# An antibody Fv against a Dendrobium Myb/SANT-like domain

An arginine at the end of a helix marked this site on the Dendrobium Myb/SANT-like domain-containing protein, lying within reach of both antibody chains.

Target: MRKQRECGPPTTWDIDSTLLYCDICIGEIELGNRPNTHFNKEGWTNLMNKFNSRTEKSYDRTQLKNKWDQLKKDWKLWKDLLRG

Starting Fv: VH: QVQLTESGPGLVAPSQSLSITCTVSGFSLSQKSVHWVRQPPGKGLEWLVVIEGNGDEYYNSALKSRLSISKDNSKSQVFLKMNSLQTDDTAMYYCARGALLNYWGQGTTLTVSS VL: DIELTQSPATLSVTPGDSVSLSCRASQSVTHNLHWYQQKSHESPRLLIKYISRRASGIPSRFSGSGSGTDFTLSINSVETEDFGMYFCQQNKREPWTFGGGTKLEIK

Modelled complex:
Amino acid sequence: MRKQRECGPPTTWDIDSTLLYCDICIGEIELGNRPNTHFNKEGWTNLMNKFNSRTEKSYDRTQLKNKWDQLKKDWKLWKDLLRG
Amino acid sequence: QVQLTESGPGLVAPSQSLSITCTVSGFSLSQKSVHWVRQPPGKGLEWLVVIEGNGDEYYNSALKSRLSISKDNSKSQVFLKMNSLQTDDTAMYYCARGALLNYWGQGTTLTVSS
Amino acid sequence: DIELTQSPATLSVTPGDSVSLSCRASQSVTHNLHWYQQKSHESPRLLIKYISRRASGIPSRFSGSGSGTDFTLSINSVETEDFGMYFCQQNKREPWTFGGGTKLEIK
């Protein structure tokens, strides 16, 4: 029997989870938890706790950071999610 | 399946304290958030407080001085406490789950009257 | 706090009519505007999420539109089961807030 993948499945982001994540990120920025170009430790802790408790997902800090980095690269989507 | 059920005292005198319980099933309180929302008779909905899976609490600032939320993860129960009750605290009290308040209990009525 | 103002307070209609319910926010809620239906003696039910996306099981006669501070819930050809209260709600900033509601009643 062939060995299965040694790591879990790739992170899957649906639109509802993505929109909620953006909201939580904006909230942490407004609280001052991204003082320069990076979220501080409190920022990442709050992002993880809020996202996982409010969605059906259970993502770790690495998965959340990767999504943040993806959103920064997709400037058009990022602008739409940050503006009304 | 996800279920939430509120229970409380029904009738309480003014100036006393309220304690109401939300009993949940179909998910873990250690991992998911629960909200309290109230509705005075014939009026709209007022969001009160959320407790996150990790225990962090976020309150409606207008009521923060009188509210507290707590939970017992092993009993699947969330508790709302409110002090210094007034007649305008008379309402249906709901617990709800999720960022979009996707799941609601049936509510429990609190009447604050002499 | 972000205040949501719903209008009109009451809409009296005949089944088959089409209606629009308004919700205005005191400041931008971006896409974080949701609609709930509440029938008599029932808990609220999520109807529309993120301005325009119907929740699971919601009939296509319900639609939402708007942006920023001005939002509309539309019901195309009202059915008898649609009578009740409709609330808008924002979850952009704590405290989360609801509008005062619009009552949809039979004429």
């Amino acid at each position: 029997m062939r060995k299965q993948r040694e790591c879990g499945p790739p992170t899957t982001w649906d639109i509802d989870s993505t929109l909620l994540y953006c909201d939580i990120c904006i909230g942490e920025i407004e609280l001052g938890n991204r003082p320069n170009t990076h979220f501080n430790k409190e920022g990442w802790t709050n992002l993880m706790n809020k996202f996982n408790s409010r969605t059906e997902k259970s993502y770790d800090r690495t998965q959340l950071k990767n999504k943040w980095d993806q959103l920064k690269k997709d400037w058009k989507l990022w602008k739409d999610l940050l503006r009304g | 399946q996800v279920q939430l059920t509120e229970s409380g005292p029904g009738l309480v005198a003014p100036s006393q304290s309220l304690s109401i319980t939300c009993t949940v099933s179909g998910f873990s309180l250690s991992q998911k958030s629960v909200h309290w929302v109230r509705q005075p008779p014939g009026k709209g909905l007022e969001w009160l407080v959320v407790i996150e899976g990790n225990g962090d609490e976020y309150y409606n600032s207008a009521l923060k001085s009188r509210l507290s939320i707590s939970k017992d993860n092993s009993k699947s129960q969330v508790f709302l406490k409110m002090n210094s009750l007034q007649t305008d605290d008379t309402a249906m009290y709901y617990c709800a789950r999720g960022a979009l308040l996707n799941y609601w209990g049936q509510g429990t009525t609190l009447t604050v009257s002499s | 706090d972000i205040e949501l103002t719903q209008s009109p307070a009451t809409l009296s209609v005949t089944p088959g009519d089409s209606v629009s319910l308004s919700c205005r926010a005191s400041q931008s809620v971006t896409h974080n505007l949701h609609w709930y239906q509440q029938k008599s003696h029932e808990s609220p039910r999520l109807l529309i999420k993120y301005i325009s996306r119907r929740a699971s099981g919601i009939p296509s006669r319900f639609s939402g539109s708007g942006s920023g501070t001005d939002f509309t819930l539309s019901i195309n050809s009202v059915e008898t089961e649609d009578f009740g209260m409709y609330f808008c709600q924002q979850n952009k900033r704590e405290p989360w807030t609801f509008g005062g509601g619009t009552k949809l009643e039979i004429k």

All structures and binding effects here were computed, and only experiments could confirm them. Numbering is sequential along each chain, and residues without a VH or VL label belong to the target.

That arginine, Arg54, formed salt bridges with VH Glu52 and VL Glu94. VH covered the surrounding helix end and loop, while VL lay along the helix running from Ile15 to Glu30. Each round mutated the best design so far, the parent.

## The target's C-terminus and the helix end

Round 1 tried VL T30I, which was predicted to match the parent as a binder. The CDR-L1 threonine had rested against Gly84, and isoleucine leaned on Leu82 instead, apparently an even trade. The parent stayed.

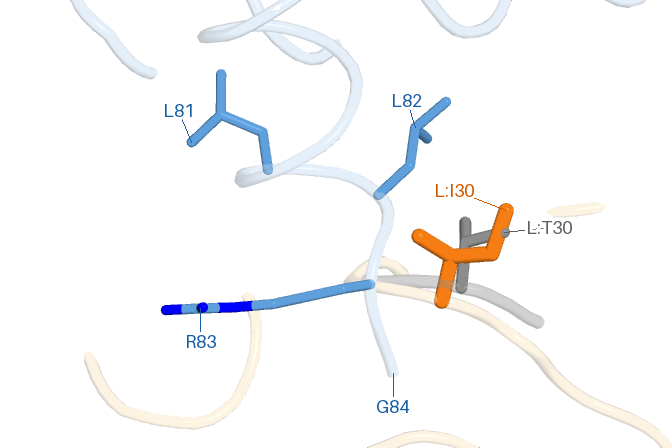
VL T30I near target Leu81 to Gly84, with the old side chain gray, the new one orange and target residues blue. Only one of the repeated predictions is pictured each time, with dashes for its possible hydrogen bonds; a bond that most other predictions lack is treated as absent in the text.

According to the structural model, round 2's VH Y58F and R97Q decreased binding. VH Tyr58 had lain against Lys50, and VH Arg97 had formed a salt bridge with Glu56. The variant could not be placed reliably. Losing the charge pair was a plausible cause, but the mutations were not separated.

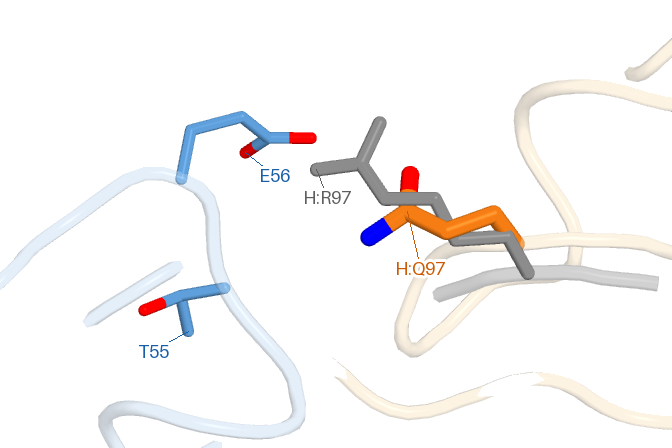
VH R97Q beside target Thr55 and Glu56.

For VH K32S in round 3, predicted affinity fell. The CDR-H1 lysine had hydrogen-bonded to the backbone of Asn52, Thr55 and Lys57, and an ammonium group suits the carbonyls exposed where a helix ends. Serine was probably too short to substitute, though its placement remained uncertain.

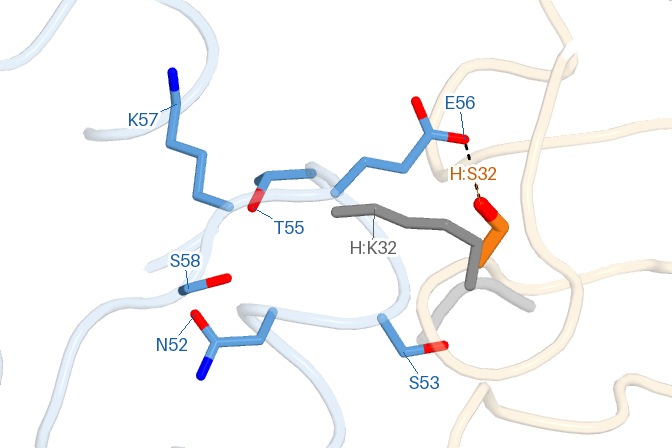
VH K32S with target Asn52, Thr55, Lys57 and their neighbors.

On VH S33P in round 4, the computed verdict was strongly unfavorable. The serine had sat against Ser53 and bonded to it main chain to main chain. No dependable pose emerged, but proline lacks an amide hydrogen and restricts the backbone, either of which could have spoiled that pairing.

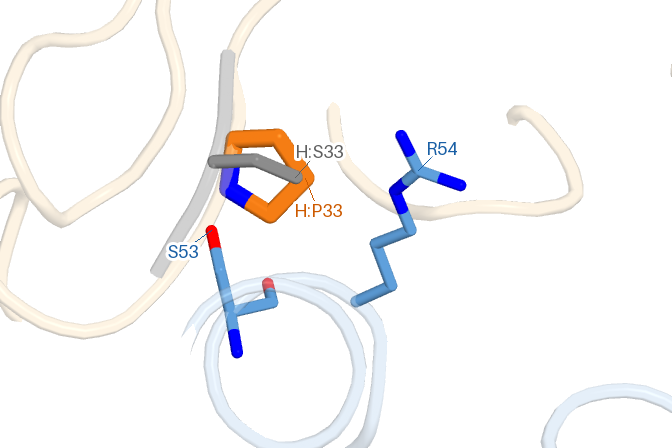
VH S33P beside target Ser53 and Arg54.

## The rim and the Asp16 patch

Round 5's VL T30S, if adopted, was expected to bind about as well as the parent, which was retained. Serine gave up the Gly84 contact without finding a lasting partner, and the bridge from VL Arg93 to Glu30 also disappeared. Neither interaction seemed to contribute much here.

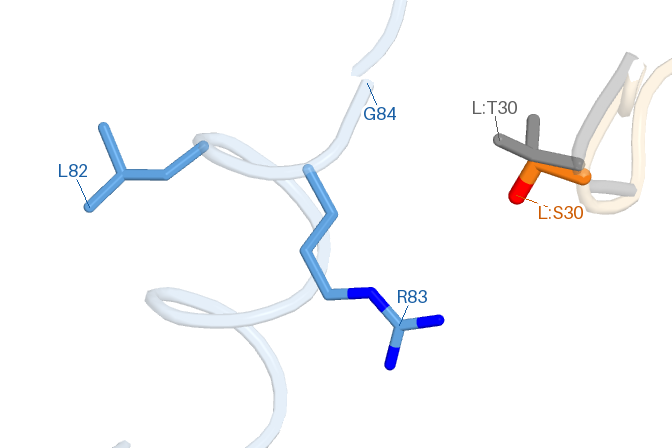
VL T30S near target Leu82, Arg83 and Gly84.

In the model, round 6's VH D56H and VL R53I weakened binding. VH Asp56 had only grazed Asn49, whereas VL Arg53 had covered Ile15 and paired with Asp16. Removing a positive charge beside that aspartate was the likelier cause, although a double mutant with no settled pose could not establish it.

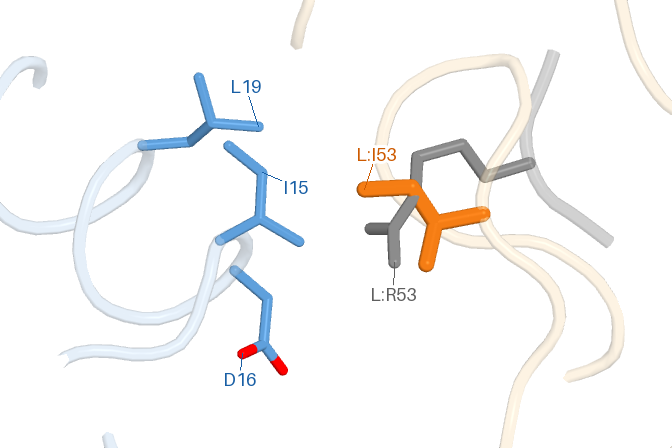
VL R53I with target Ile15, Asp16 and Leu19.

With VH Q31K in round 7, predicted affinity stayed level. Glutamine and lysine both merely brushed Asn52 and Ser53, so the added charge found no partner and was not carried forward.

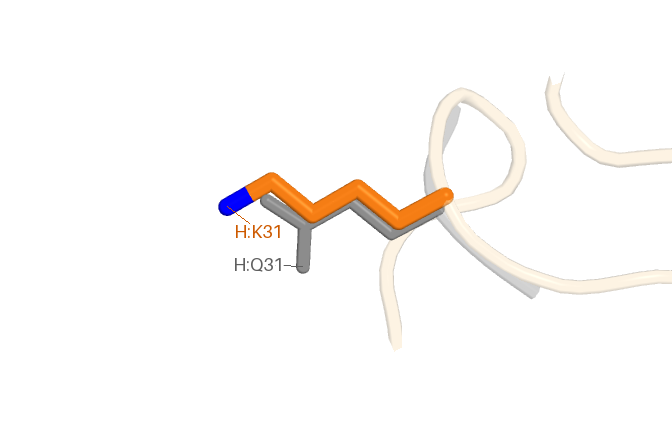
VH Q31K, with no target residue close enough to be drawn.

## CDR-H3 and CDR-H2

For VH A99R in round 8, the modelled verdict was heavily unfavorable. The CDR-H3 alanine had nestled against Leu20 and Arg54, sharing a backbone hydrogen bond with the latter. The variant had no reliable pose. Arginine was probably too large for that space and would have brought like charge near Arg54.

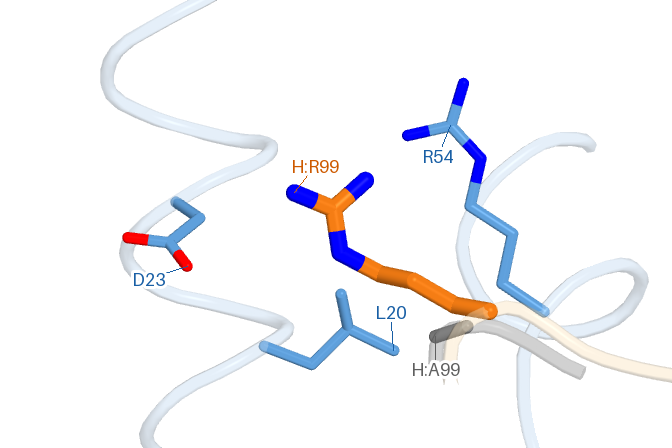
VH A99R among target Leu20, Asp23 and Arg54.

Had round 9's VH G53S and N54D gone ahead, the parent would have been much the better predicted binder. VH Gly53 had skimmed the target's Ser53, and VH Asn54 had rested on Asn49. Replacing glycine might have crowded or strained the turn, but the new geometry was unresolved and the aspartate could also have contributed.

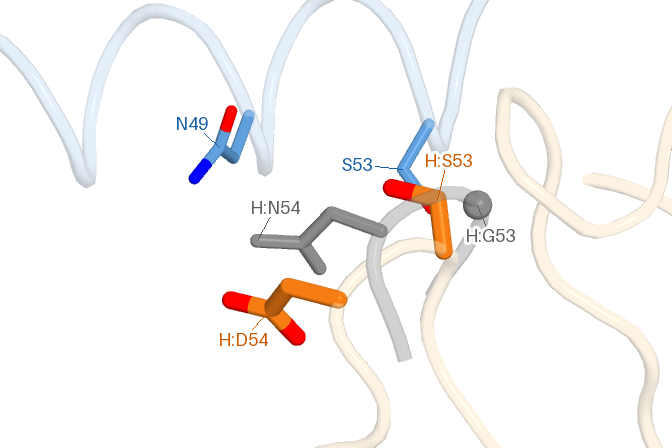
VH G53S and N54D beside target Asn49 and Ser53.

According to the model, combining VH N54D with VL N32R in round 10 left binding essentially unaffected. VH Asp54 stayed against Asn49 and, along with VH Asp56, bridged to Lys50. VL Arg32 replaced a hydrogen bond to Asp23 with a salt bridge. However, the bridges from VL Arg93 to Glu30 and VL Glu94 to Arg54 were lost. Gains and losses may have cancelled, and the parent stood.

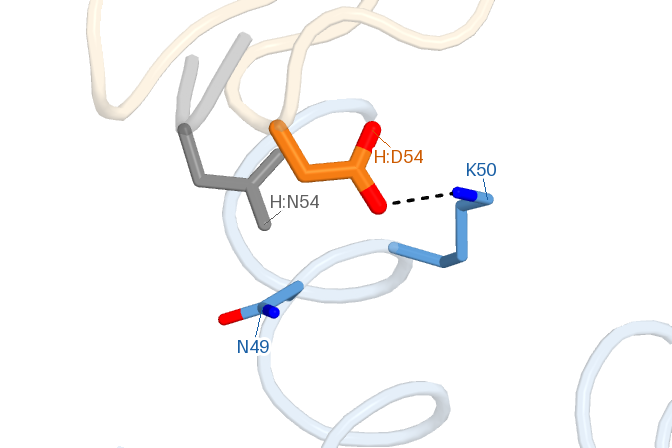
VH N54D with target Asn49 and Lys50.

For the VH D56T variant in round 11, computed affinity held steady. Threonine, like aspartate, hardly reached Asn49. A new hydrogen bond between VH Asn54 and Asn49 brought no evident benefit, and the mutation was dropped.

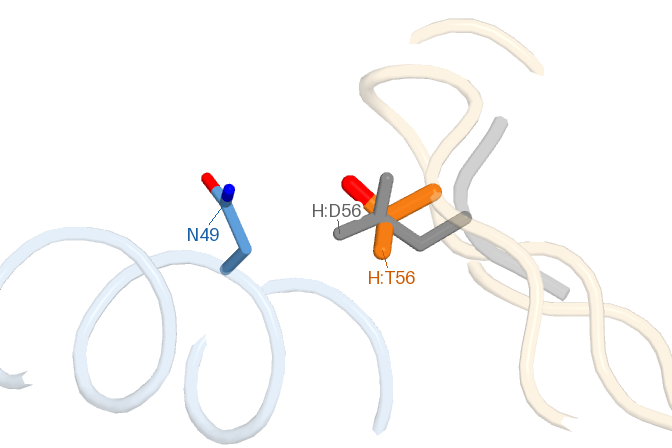
VH D56T near target Asn49.

## The Leu19 and Asn49 helices

On VL Y50F in round 12, the predicted verdict was favorable. The CDR-L2 tyrosine had contacted Leu19, while phenylalanine lay across Asp16, Leu19 and Leu20. Shedding the hydroxyl presumably let the ring settle more fully onto this leucine patch. The variant became the parent.

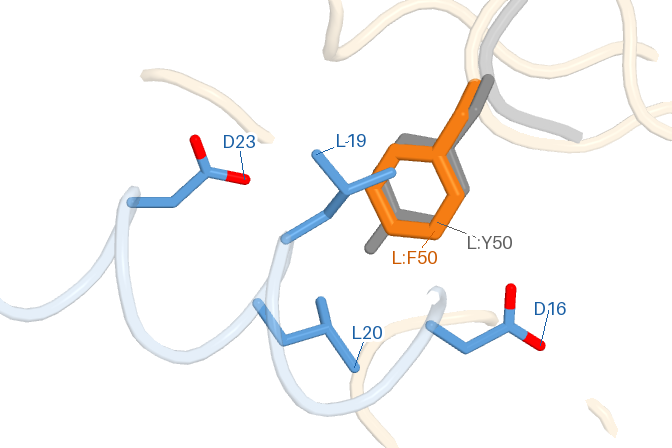
VL Y50F with target Asp16, Leu19, Leu20 and Asp23.

Adopting VH S33R and A99L in round 13 would have left the new parent far ahead in predicted binding. Both original residues were small and made backbone hydrogen bonds, to Ser53 and Arg54 respectively. The variant found no convincing placement. Together with rounds 4 and 8, this suggested a close approach with little room for altered shapes.

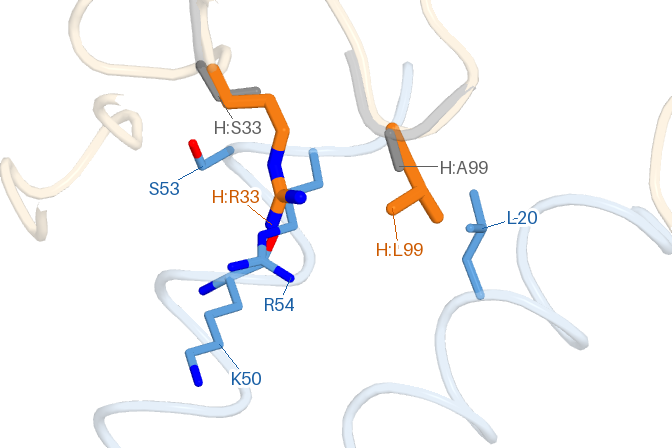
VH S33R and A99L laid onto the parent's pose, with target Leu20, Lys50, Ser53 and Arg54.

In the structural model, round 14's VH N54H increased binding. Asparagine had simply leaned on Asn49. Histidine kept that contact, hydrogen-bonded to the Asn49 backbone and reached Lys50. A ring offering both a flat face and a hydrogen-bond donor seemed to suit this helix, and it was carried forward.

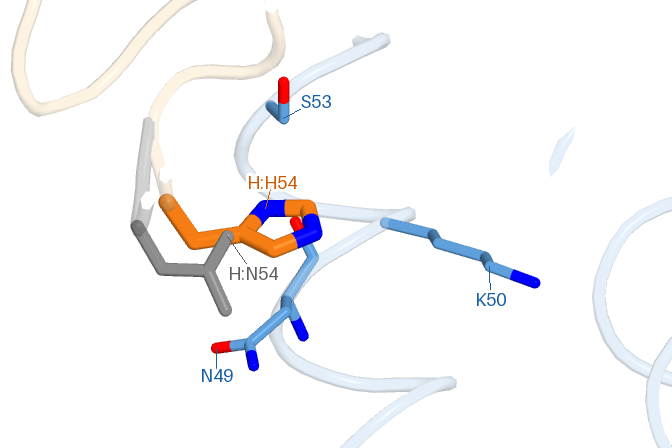
VH N54H beside target Asn49, Lys50 and Ser53.

With VL H31Y and N32V in round 15, predicted affinity rose. VL Tyr31 preserved the histidine's contact with Leu19 and added hydrogen bonds to the backbone of Leu19 and Asp23. VL Val32 rested against Asp23 where asparagine had hydrogen-bonded, and VH His54 lost touch with Lys50. The tyrosine's reach offered an explanation, but neither mutation was tested alone. Both entered the parent.

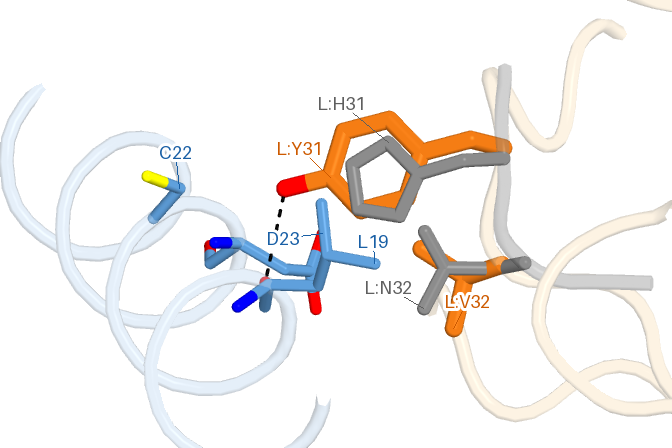
VL H31Y and N32V with target Leu19, Cys22 and Asp23.

## CDR-H2 and CDR-L3

For VH H54D with VL R93N in round 16, the computed verdict was sharply unfavorable. The Fv shifted, and VH Asp54 met Thr62 and Lys65 in place of the histidine's partner, Asn49. VL Asn93 held no stable contact where arginine had bridged to Glu30. VH Glu52 also lost its packing against Ser53, and VH Ala99 left Leu20, so the new salt bridge to Lys65 apparently compensated poorly.

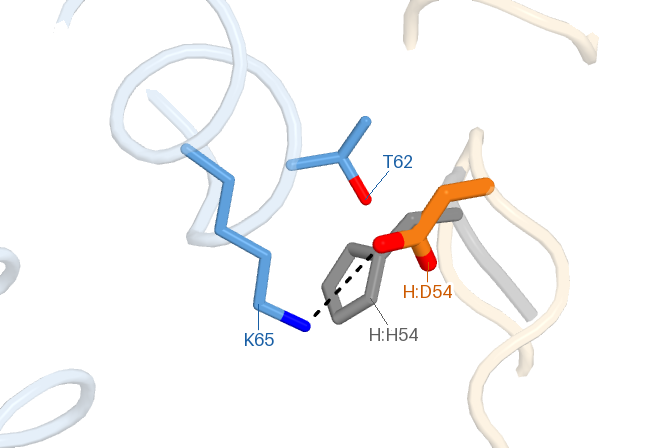
VH H54D near target Thr62 and Lys65, with the parent laid onto the new pose.

Had VH H54D alone gone ahead in round 17, the parent would again have been by far the better predicted binder. Aspartate still touched and hydrogen-bonded to Asn49, but the bond to its backbone was gone. A carboxylate cannot donate to a carbonyl as histidine can, which may have mattered, though the contacts did not fully explain so large a drop.

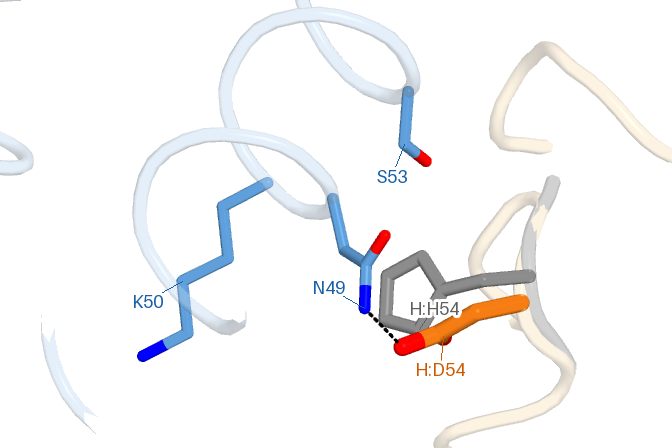
VH H54D beside target Asn49, Lys50 and Ser53.

## The whole interface

The best design came from round 15 and carried VH N54H with VL H31Y, N32V and Y50F. Its interface was modelled with confidence, and it was predicted to bind far better than the starting Fv.

Final Fv: VH: QVQLTESGPGLVAPSQSLSITCTVSGFSLSQKSVHWVRQPPGKGLEWLVVIEGHGDEYYNSALKSRLSISKDNSKSQVFLKMNSLQTDDTAMYYCARGALLNYWGQGTTLTVSS VL: DIELTQSPATLSVTPGDSVSLSCRASQSVTYVLHWYQQKSHESPRLLIKFISRRASGIPSRFSGSGSGTDFTLSINSVETEDFGMYFCQQNKREPWTFGGGTKLEIK

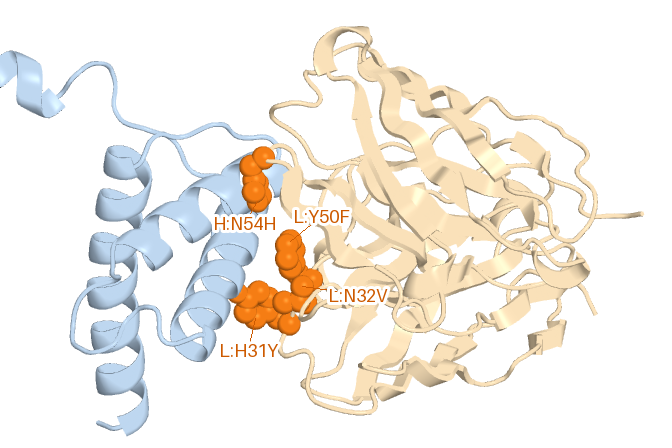
The final complex, with the target pale blue, the binder pale orange and side chains that differ from the start as orange spheres.

At the helix end, the predictions favored a lysine at VH 32 to reach the target backbone, small residues at VH 33 and 99, and histidine at VH 54 against Asn49. Paired mutations gave weaker support for keeping VH Gly53 and VH Arg97. The glutamates around Arg54 were never varied.

Along the other helix, they favored phenylalanine at VL 50 over Leu19 and Leu20, VL Tyr31 together with VL Val32, and probably a positive charge at VL 53 facing Asp16. VL 30, VH 31 and VH 56 tolerated the single mutations tried. The changes to avoid, by these predictions, were shortening VH Lys32, putting proline at VH 33, adding bulk where VH approached Ser53 and Arg54, and exchanging VH His54 for aspartate.